# Tuning a nanobody against DinB

The starting design is a nanobody modelled against the damage-inducible protein DinB from Ktedonobacterales. It lies along a strand of the target, using both its framework and its loops, while CDR3 reaches across to nearby helices.

Target sequence: MNTHTPLHLAKFYQGWDGYQQHLVKALAPLSAEQLSSQIAPHLRSAYTIAAHIIGARARWSYYVLKIGGDAMFEIGAWDRSGQPVRSAAELVQGLERTWDVLQQALAEWTPEDLDEMLEDVDDDGTVERMSRQWVIWHLIEHDIHHGGELSFVLGANKIPAIDL

Starting nanobody: QVQLVESGGGLVQAGGSLRLSCGASGTTLRGQLVGWYRQASGKQRELVASIIGVGDIDYADSVKGRFTISRDNAKNTVYLQMNSLKPEDTAVYYCKAKDYSSDDHPSYWGQGTQVTVSS

Predicted structure:
Amino acid sequence: MNTHTPLHLAKFYQGWDGYQQHLVKALAPLSAEQLSSQIAPHLRSAYTIAAHIIGARARWSYYVLKIGGDAMFEIGAWDRSGQPVRSAAELVQGLERTWDVLQQALAEWTPEDLDEMLEDVDDDGTVERMSRQWVIWHLIEHDIHHGGELSFVLGANKIPAIDL
Amino acid sequence: QVQLVESGGGLVQAGGSLRLSCGASGTTLRGQLVGWYRQASGKQRELVASIIGVGDIDYADSVKGRFTISRDNAKNTVYLQMNSLKPEDTAVYYCKAKDYSSDDHPSYWGQGTQVTVSS
């Protein structure tokens, strides 16, 4: 008999909660002016990077993982053009809302669920398939990659950044 | 200037084998989702096999046990080994790569290679 509990996925991925904390800590104190910081006019602002982290989490949750319901559909638009500019507090709410959906799913998914093949439909209508394990990893690497991008923008503008 | 180039198609008798290759230039296929698709005359293009990362491989039910997808990262090439070929496998075979490391998730298609299985 195995010695683990049925919901060990959340424990296996608990380091991701630590990275969520890094993102929240970096964003929460920012003014609108600080969020508009860029390294150059053609590069993404801290705001745009943060909205993209949140939007990507929501879209993968809604369209591929099929979790979080209509709230994820709505938040999935946050990084699209024409959206209202949000405060740091609203961005933190987006980070926490999307994180809660992912954390609840990880608490429910079993190791066997990692092998499930999921479908993504491309803009040209072709169907692509990848495992749940791959989608989870992709979300983790996406957070870390763009968290690093965010940290670089903040640091270049002498704003406190993510310090691991 | 990403290019995908398929090769290895041709005419083969039923029961025979072919190996398709998808070579890439201008991008690295390691870590991309690479799929083989086929389109028979008058039919919709269908996914045959796909590979992403280490060991994340999938096959259409119609080809399971007969086709094997693989990747050689040193050659920047994805293969489709097709064994026990049937006339129903006759189609143009296309390689598609999708780069999830870019925010736009760009896709690249090869131009296709004809596979014809005679009875």

All structures and binding effects described here are computed, not measured. Residues are numbered sequentially along each chain, without an antibody numbering scheme.

The nanobody's L33, Y37, L47 and W109 cover the target strand from T126 to R129. In CDR2, I52 rests on the target's W134, D56 hydrogen-bonds to S131, and D58 pairs with R129. In CDR3, K96 and K98 meet an acidic patch around the target's D122 and E128. The binder's Y100 nestles against W60, M130 and W134, and its D103 forms a salt bridge with R44.

Each candidate adds substitutions to the template, the best design so far.

## 1. S50Y/D56L

This pair of CDR2 substitutions is predicted to be severely damaging. In the template, S50 only grazes the target's R129, while D56 hydrogen-bonds to both the backbone and side chain of S131. Leucine cannot make those bonds, and tyrosine may crowd the interface. The candidate has no reliable docked structure, so both explanations remain inferences.

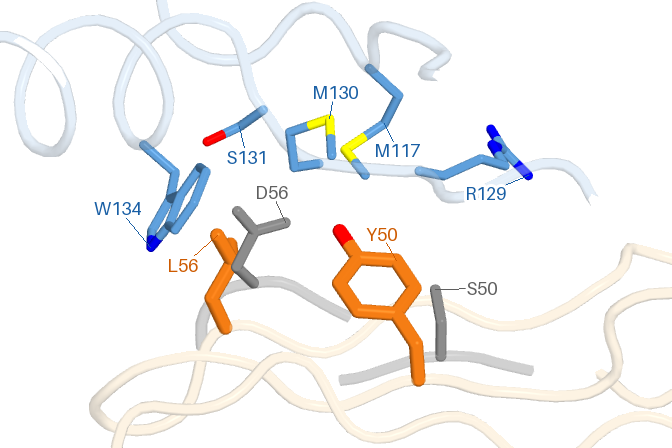
D56L and S50Y near the target's R129 and S131, with old side chains in gray, new ones in orange and target residues in blue. Here and below, any dashes link polar atoms that lie close in one sampled model; the text goes by what most predictions agree on, which may be fewer bonds.

## 2. D58Q/Y100R

Together, these are predicted to weaken binding greatly. Q58 keeps CDR2 against the target's M117 but, being neutral, gives up the salt bridge to R129. In CDR3, R100 pairs with the target's E128 and still reaches W60 and W134, yet loses M130. The new charge pair apparently cannot make up for the losses.

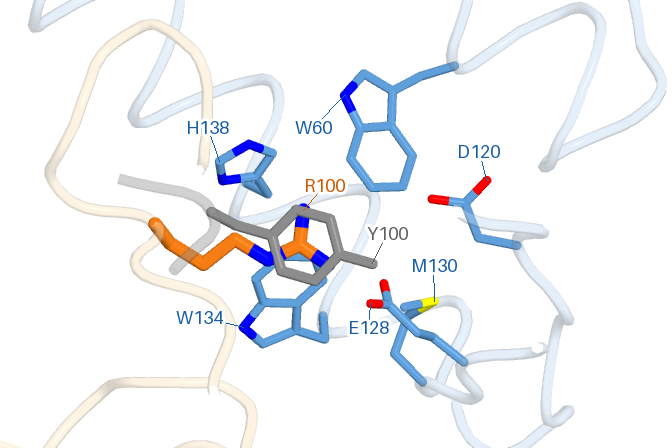
Y100R among the target's W60, E128, M130 and W134.

## 3. L33W/I52L/D104Y

This candidate is predicted to strengthen binding and becomes the template. In CDR1, W33 lies against the target's E128 as leucine did and adds a hydrogen bond to the backbone of R129. L52 keeps the contact with the target's W134, and CDR3 position 104 has no lasting contact before or after.

The new hydrogen bond is a plausible source of the gain, although no substitution is tested alone. A few contacts also disappear, including those from the binder's K96 to D124 and from its Y100 to E128.

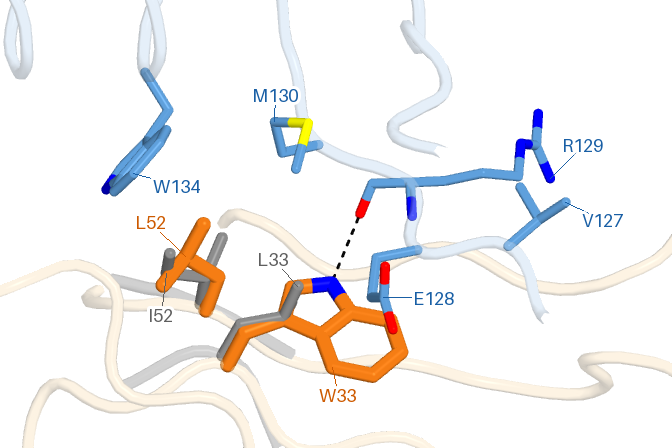
L33W and I52L beside the target's E128, R129 and W134.

## 4. D56T/Y100S/S107N

Binding is predicted to diminish sharply, and no dependable complex emerges. In the template, Y100 spans the target's W60, M130 and W134 and now hydrogen-bonds to D120. Serine is probably too small to cover that surface, and T56 may not reproduce aspartate's hold on the target's S131. S107, in CDR3, only skims the target's D122 and has less to lose.

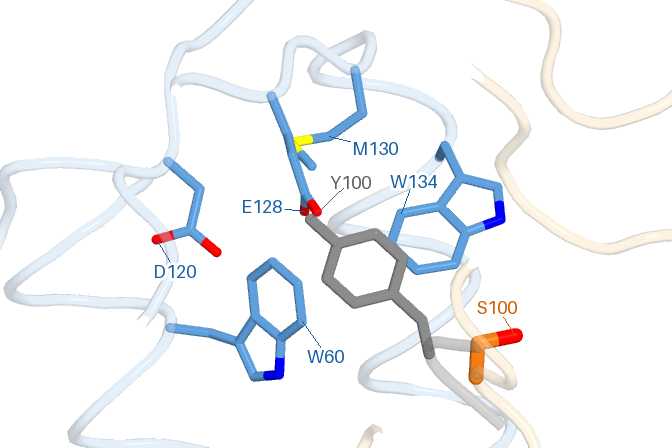
Y100S with the target's W60, D120, M130 and W134.

## 5. L52F/Y59R/Y100A

These three substitutions are predicted to be highly damaging. The candidate cannot be placed with confidence, so only the old contacts offer clues. Alanine removes the ring and hydroxyl of Y100, and phenylalanine may be too bulky where L52 meets the target's W134. Y59, in CDR2, has no persistent target contact in the template.

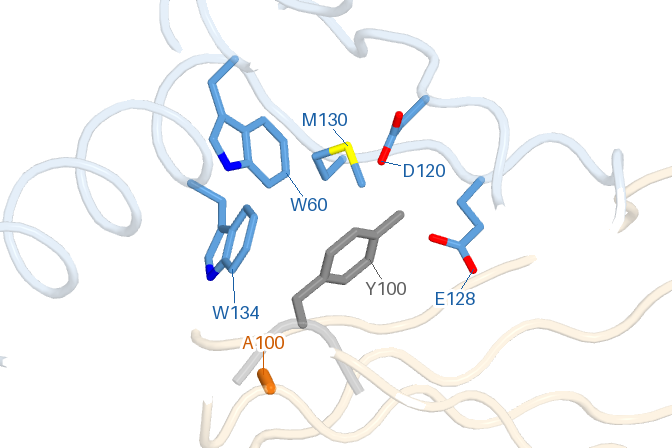
Y100A facing the target's W60, D120, M130 and W134.

## 6. D58Q/D103T

This combination is predicted to weaken binding. Q58 again stays on the target's M117 without pairing with R129, and T103 loses CDR3's salt bridge to R44. Each substitution removes a negative charge opposite a target arginine, suggesting that at least one of these pairs matters.

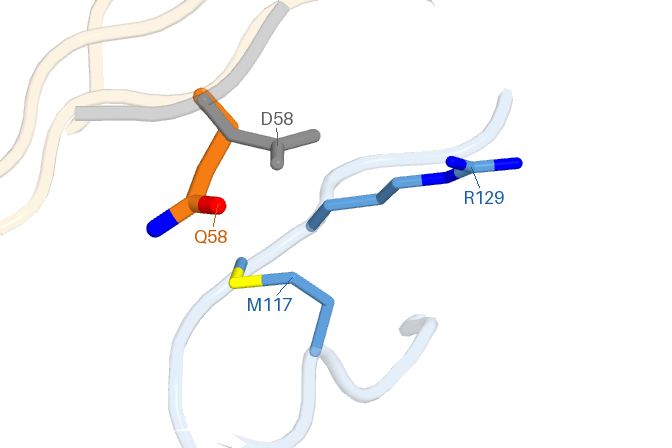
D58Q beside the target's M117 and R129.

## 7. S102A/S107T

These CDR3 substitutions are predicted to be tolerated, without a clear gain, so the template stays. Position 102 has no stable contact as serine or alanine, and T107 brushes the target's D122 much as serine does. The binder's W109 loses its hydrogen bond to D124 at no evident net cost.

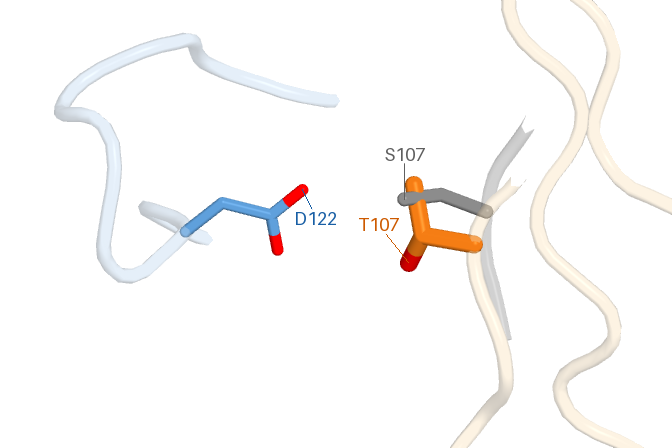
S107T near the target's D122.

## 8. Q32M/V54I

Predicted binding is essentially unchanged, and neither substitution is kept. Position 32 in CDR1 and position 54 in CDR2 make no sustained contact with the target before or after, which probably explains why more hydrophobic side chains add nothing.

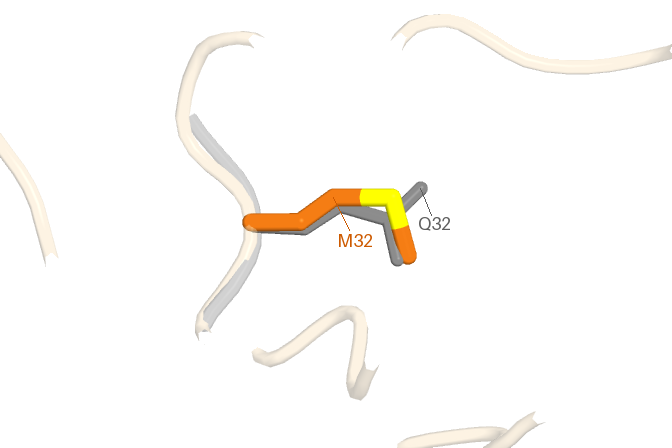
Q32M, with no target residue close enough to be drawn.

## 9. R30S/S107T

This pair is predicted to boost binding, and both substitutions pass into the template. CDR1 position 30 has no steady partner in either form, and T107, like serine, only grazes the target's D122. Elsewhere, the binder's Y100 gains a backbone hydrogen bond to H138.

S107T also appears in the neutral candidate 7, which points tentatively to R30S or the combination. A subtle loop shift is possible, but contacts at the substituted sites do not explain the gain.

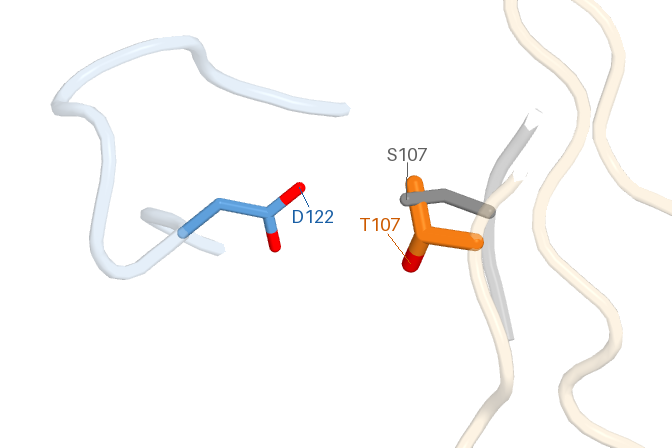
S107T alongside the target's D122.

## 10. D58E/Y100W

These substitutions are predicted to diminish binding severely. E58 keeps its charge and touches the target's M117 and R129, but the salt bridge is gone, perhaps because the longer side chain misplaces the carboxylate. W100 still covers the target's W60, M130 and W134, yet loses the hydrogen bonds to D120 and H138. The binder's K98 also lets go of D120, and its H105 leaves W60. Similar chemistry does not guarantee similar geometry.

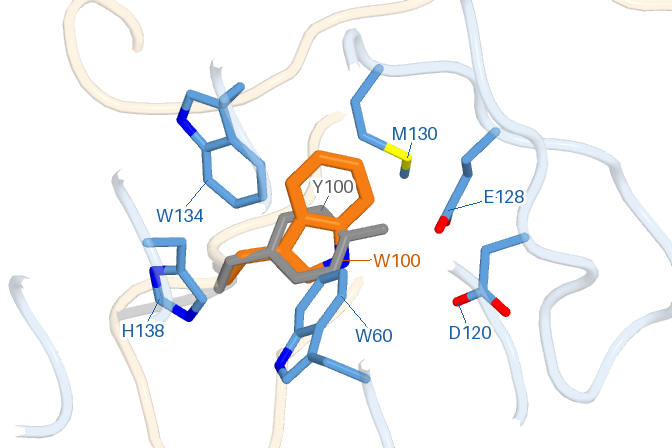
Y100W amid the target's W60, D120, M130, W134 and H138.

## 11. Y100E/T107I

This candidate is predicted to be strongly damaging. E100 loses tyrosine's contact with the target's M130 and its hydrogen bond to D120. It also brings a negative charge close to D120 and E128, where repulsion is likely. I107 makes fuller contact with the target's D122 than threonine does, but any benefit appears to be outweighed.

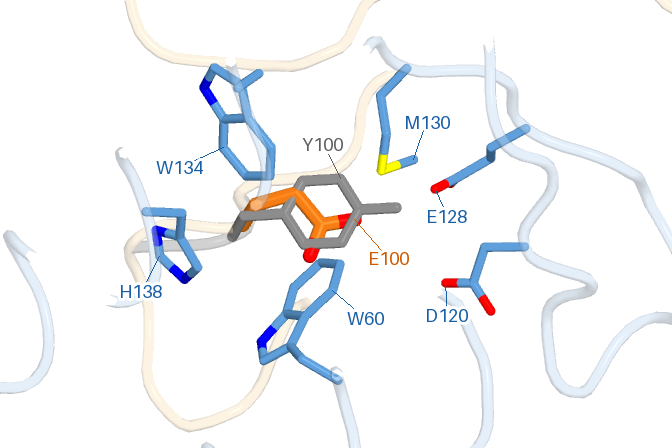
Y100E near the target's W60, D120, E128 and W134.

## 12. L52V/D56L

Binding is predicted to weaken greatly with this CDR2 pair. The shorter V52 retains the target's W134 but no longer reaches M130. L56 also settles against W134, giving up aspartate's contact with M130 and its hydrogen bonds to S131. As in candidate 1, a hydrophobic side chain seems a poor replacement for this polar anchor.

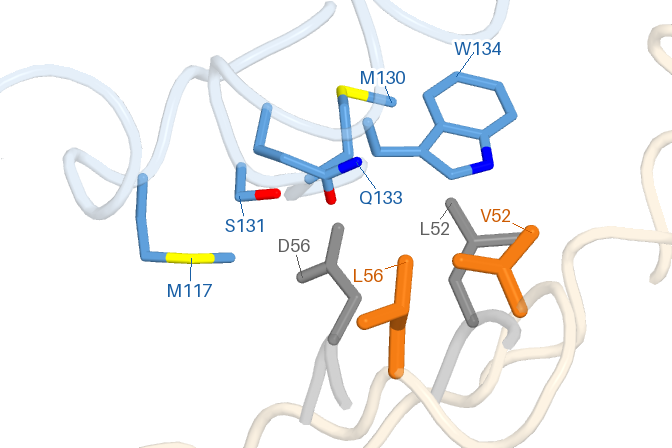
D56L and L52V by the target's M130, S131 and W134.

## 13. D56K/Y100W

The pairing is predicted to be very damaging. Lysine cannot accept hydrogen bonds as aspartate does, and K56 merely brushes the target's S131 and Q133. Of tyrosine's partners on the target, W100 keeps only W134. The binder's D103 also parts from the target's H52, suggesting a disturbance that spreads along CDR3.

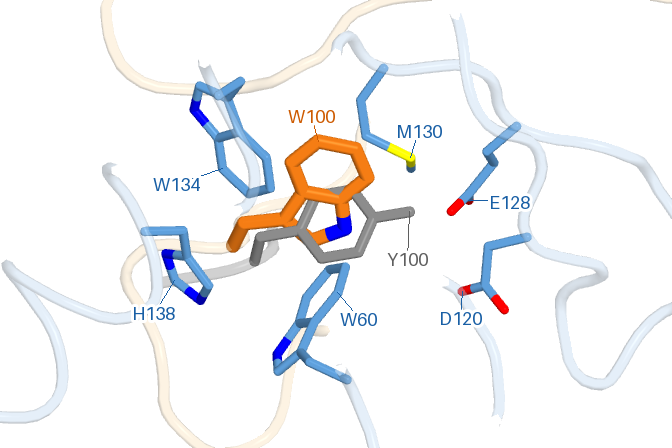
Y100W with the target's W60, D120, M130 and W134.

## 14. W33K/D56E

This candidate is predicted to diminish binding. Locally, little looks amiss: E56 preserves aspartate's contacts, while K33 keeps the hydrogen bond to the target's R129 backbone and forms a salt bridge with E128. However, the binder's K98 loses its bridges to D120 and E128, and its Y100 no longer bonds to D120. The new lysine may compete with K98 and unsettle the existing network.

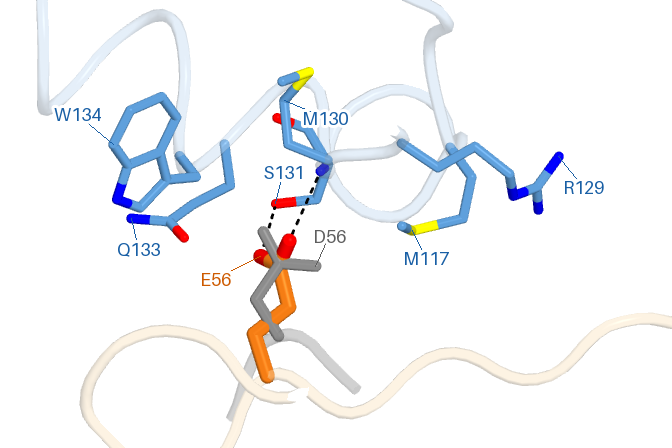
D56E next to the target's M130 and S131.

## 15. D56P/Y100F/D103T

This trio is predicted to weaken binding sharply. P56 touches the target's S131 without aspartate's hydrogen bonds. F100 retains the target's W60, M130 and W134, but lacks tyrosine's hydroxyl and bonds to neither D120 nor H138. T103 gives up the salt bridge to the target's R44 and the contact with its H52. With polar interactions lost at all three sites, no one substitution can take the blame.

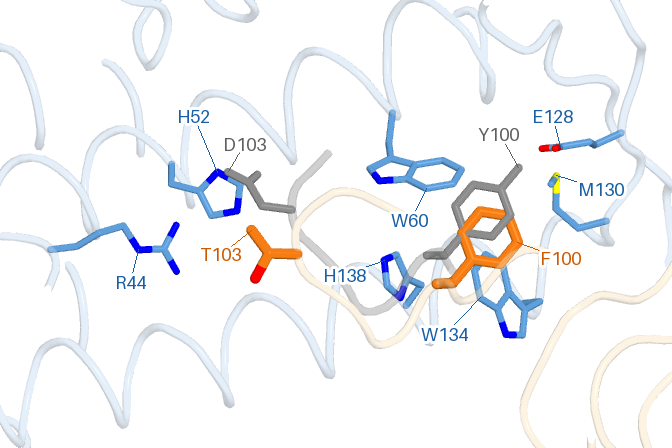
Y100F and D103T among the target's R44, H52, W60, M130 and W134.

## 16. L52I/V54I

These CDR2 substitutions are predicted to be tolerated, with no real change, and the template is retained. I52 keeps the target's W134 but loses M130, and position 54 still has no lasting contact. V52 loses the same contact in candidate 12, so D56L looks the likelier cause of that decline.

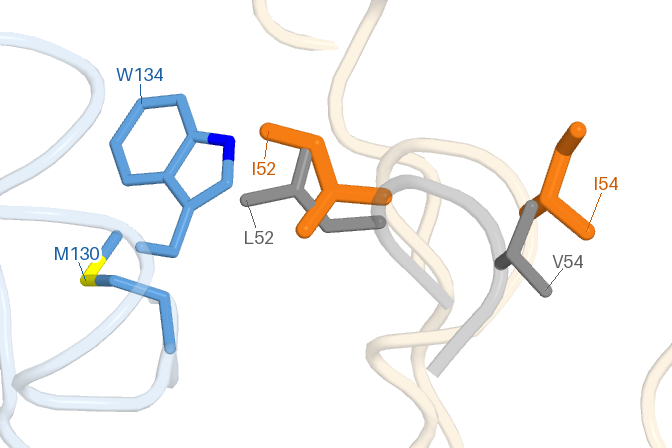
L52I and V54I with the target's M130 and W134.

## What DinB wants from a binder

The best design overall is candidate 9, carrying R30S/L33W/I52L/D104Y/S107T. It is predicted to bind far better than the starting nanobody, with a confidently modelled interface.

Final nanobody: QVQLVESGGGLVQAGGSLRLSCGASGTTLSGQWVGWYRQASGKQRELVASILGVGDIDYADSVKGRFTISRDNAKNTVYLQMNSLKPEDTAVYYCKAKDYSSDYHPTYWGQGTQVTVSS

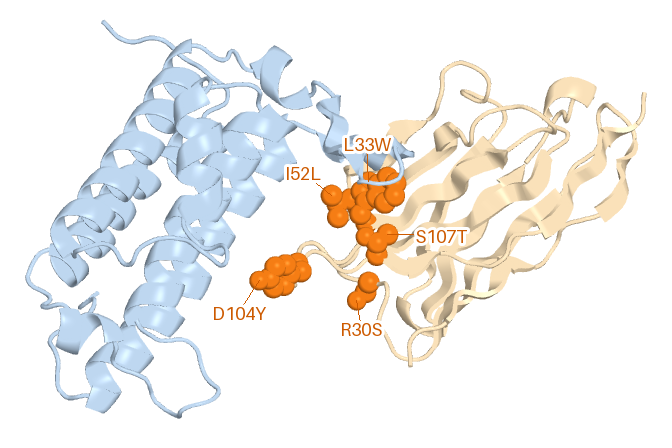
The final complex, with the target in pale blue, the binder in pale orange and side chains that differ from the start as orange spheres.

The predictions favor tyrosine at binder position 100, where it covers the target's W60, M130 and W134 while hydrogen-bonding to D120. They also favor aspartates at 56, 58 and 103, facing the target's S131, R129 and R44 respectively. Every candidate that alters one of these four positions fares worse, although none changes it alone.

Around those anchors, the favored design has tryptophan at 33 along the target strand, and lysines at 96 and 98 against the acidic patch. Leucine or isoleucine suits position 52. Framework residues Y37, L47 and W109 complete the interface but are never varied, while positions 32, 54 and 102 tolerate the modest changes tried.

The predictions argue against shrinking or charging position 100, swapping its ring for another aromatic, neutralizing or lengthening the aspartates, and adding a lysine that could compete for the target's E128. On this surface, they favor close packing that leaves the hydrogen bonds and charge pairs of the main anchors in place.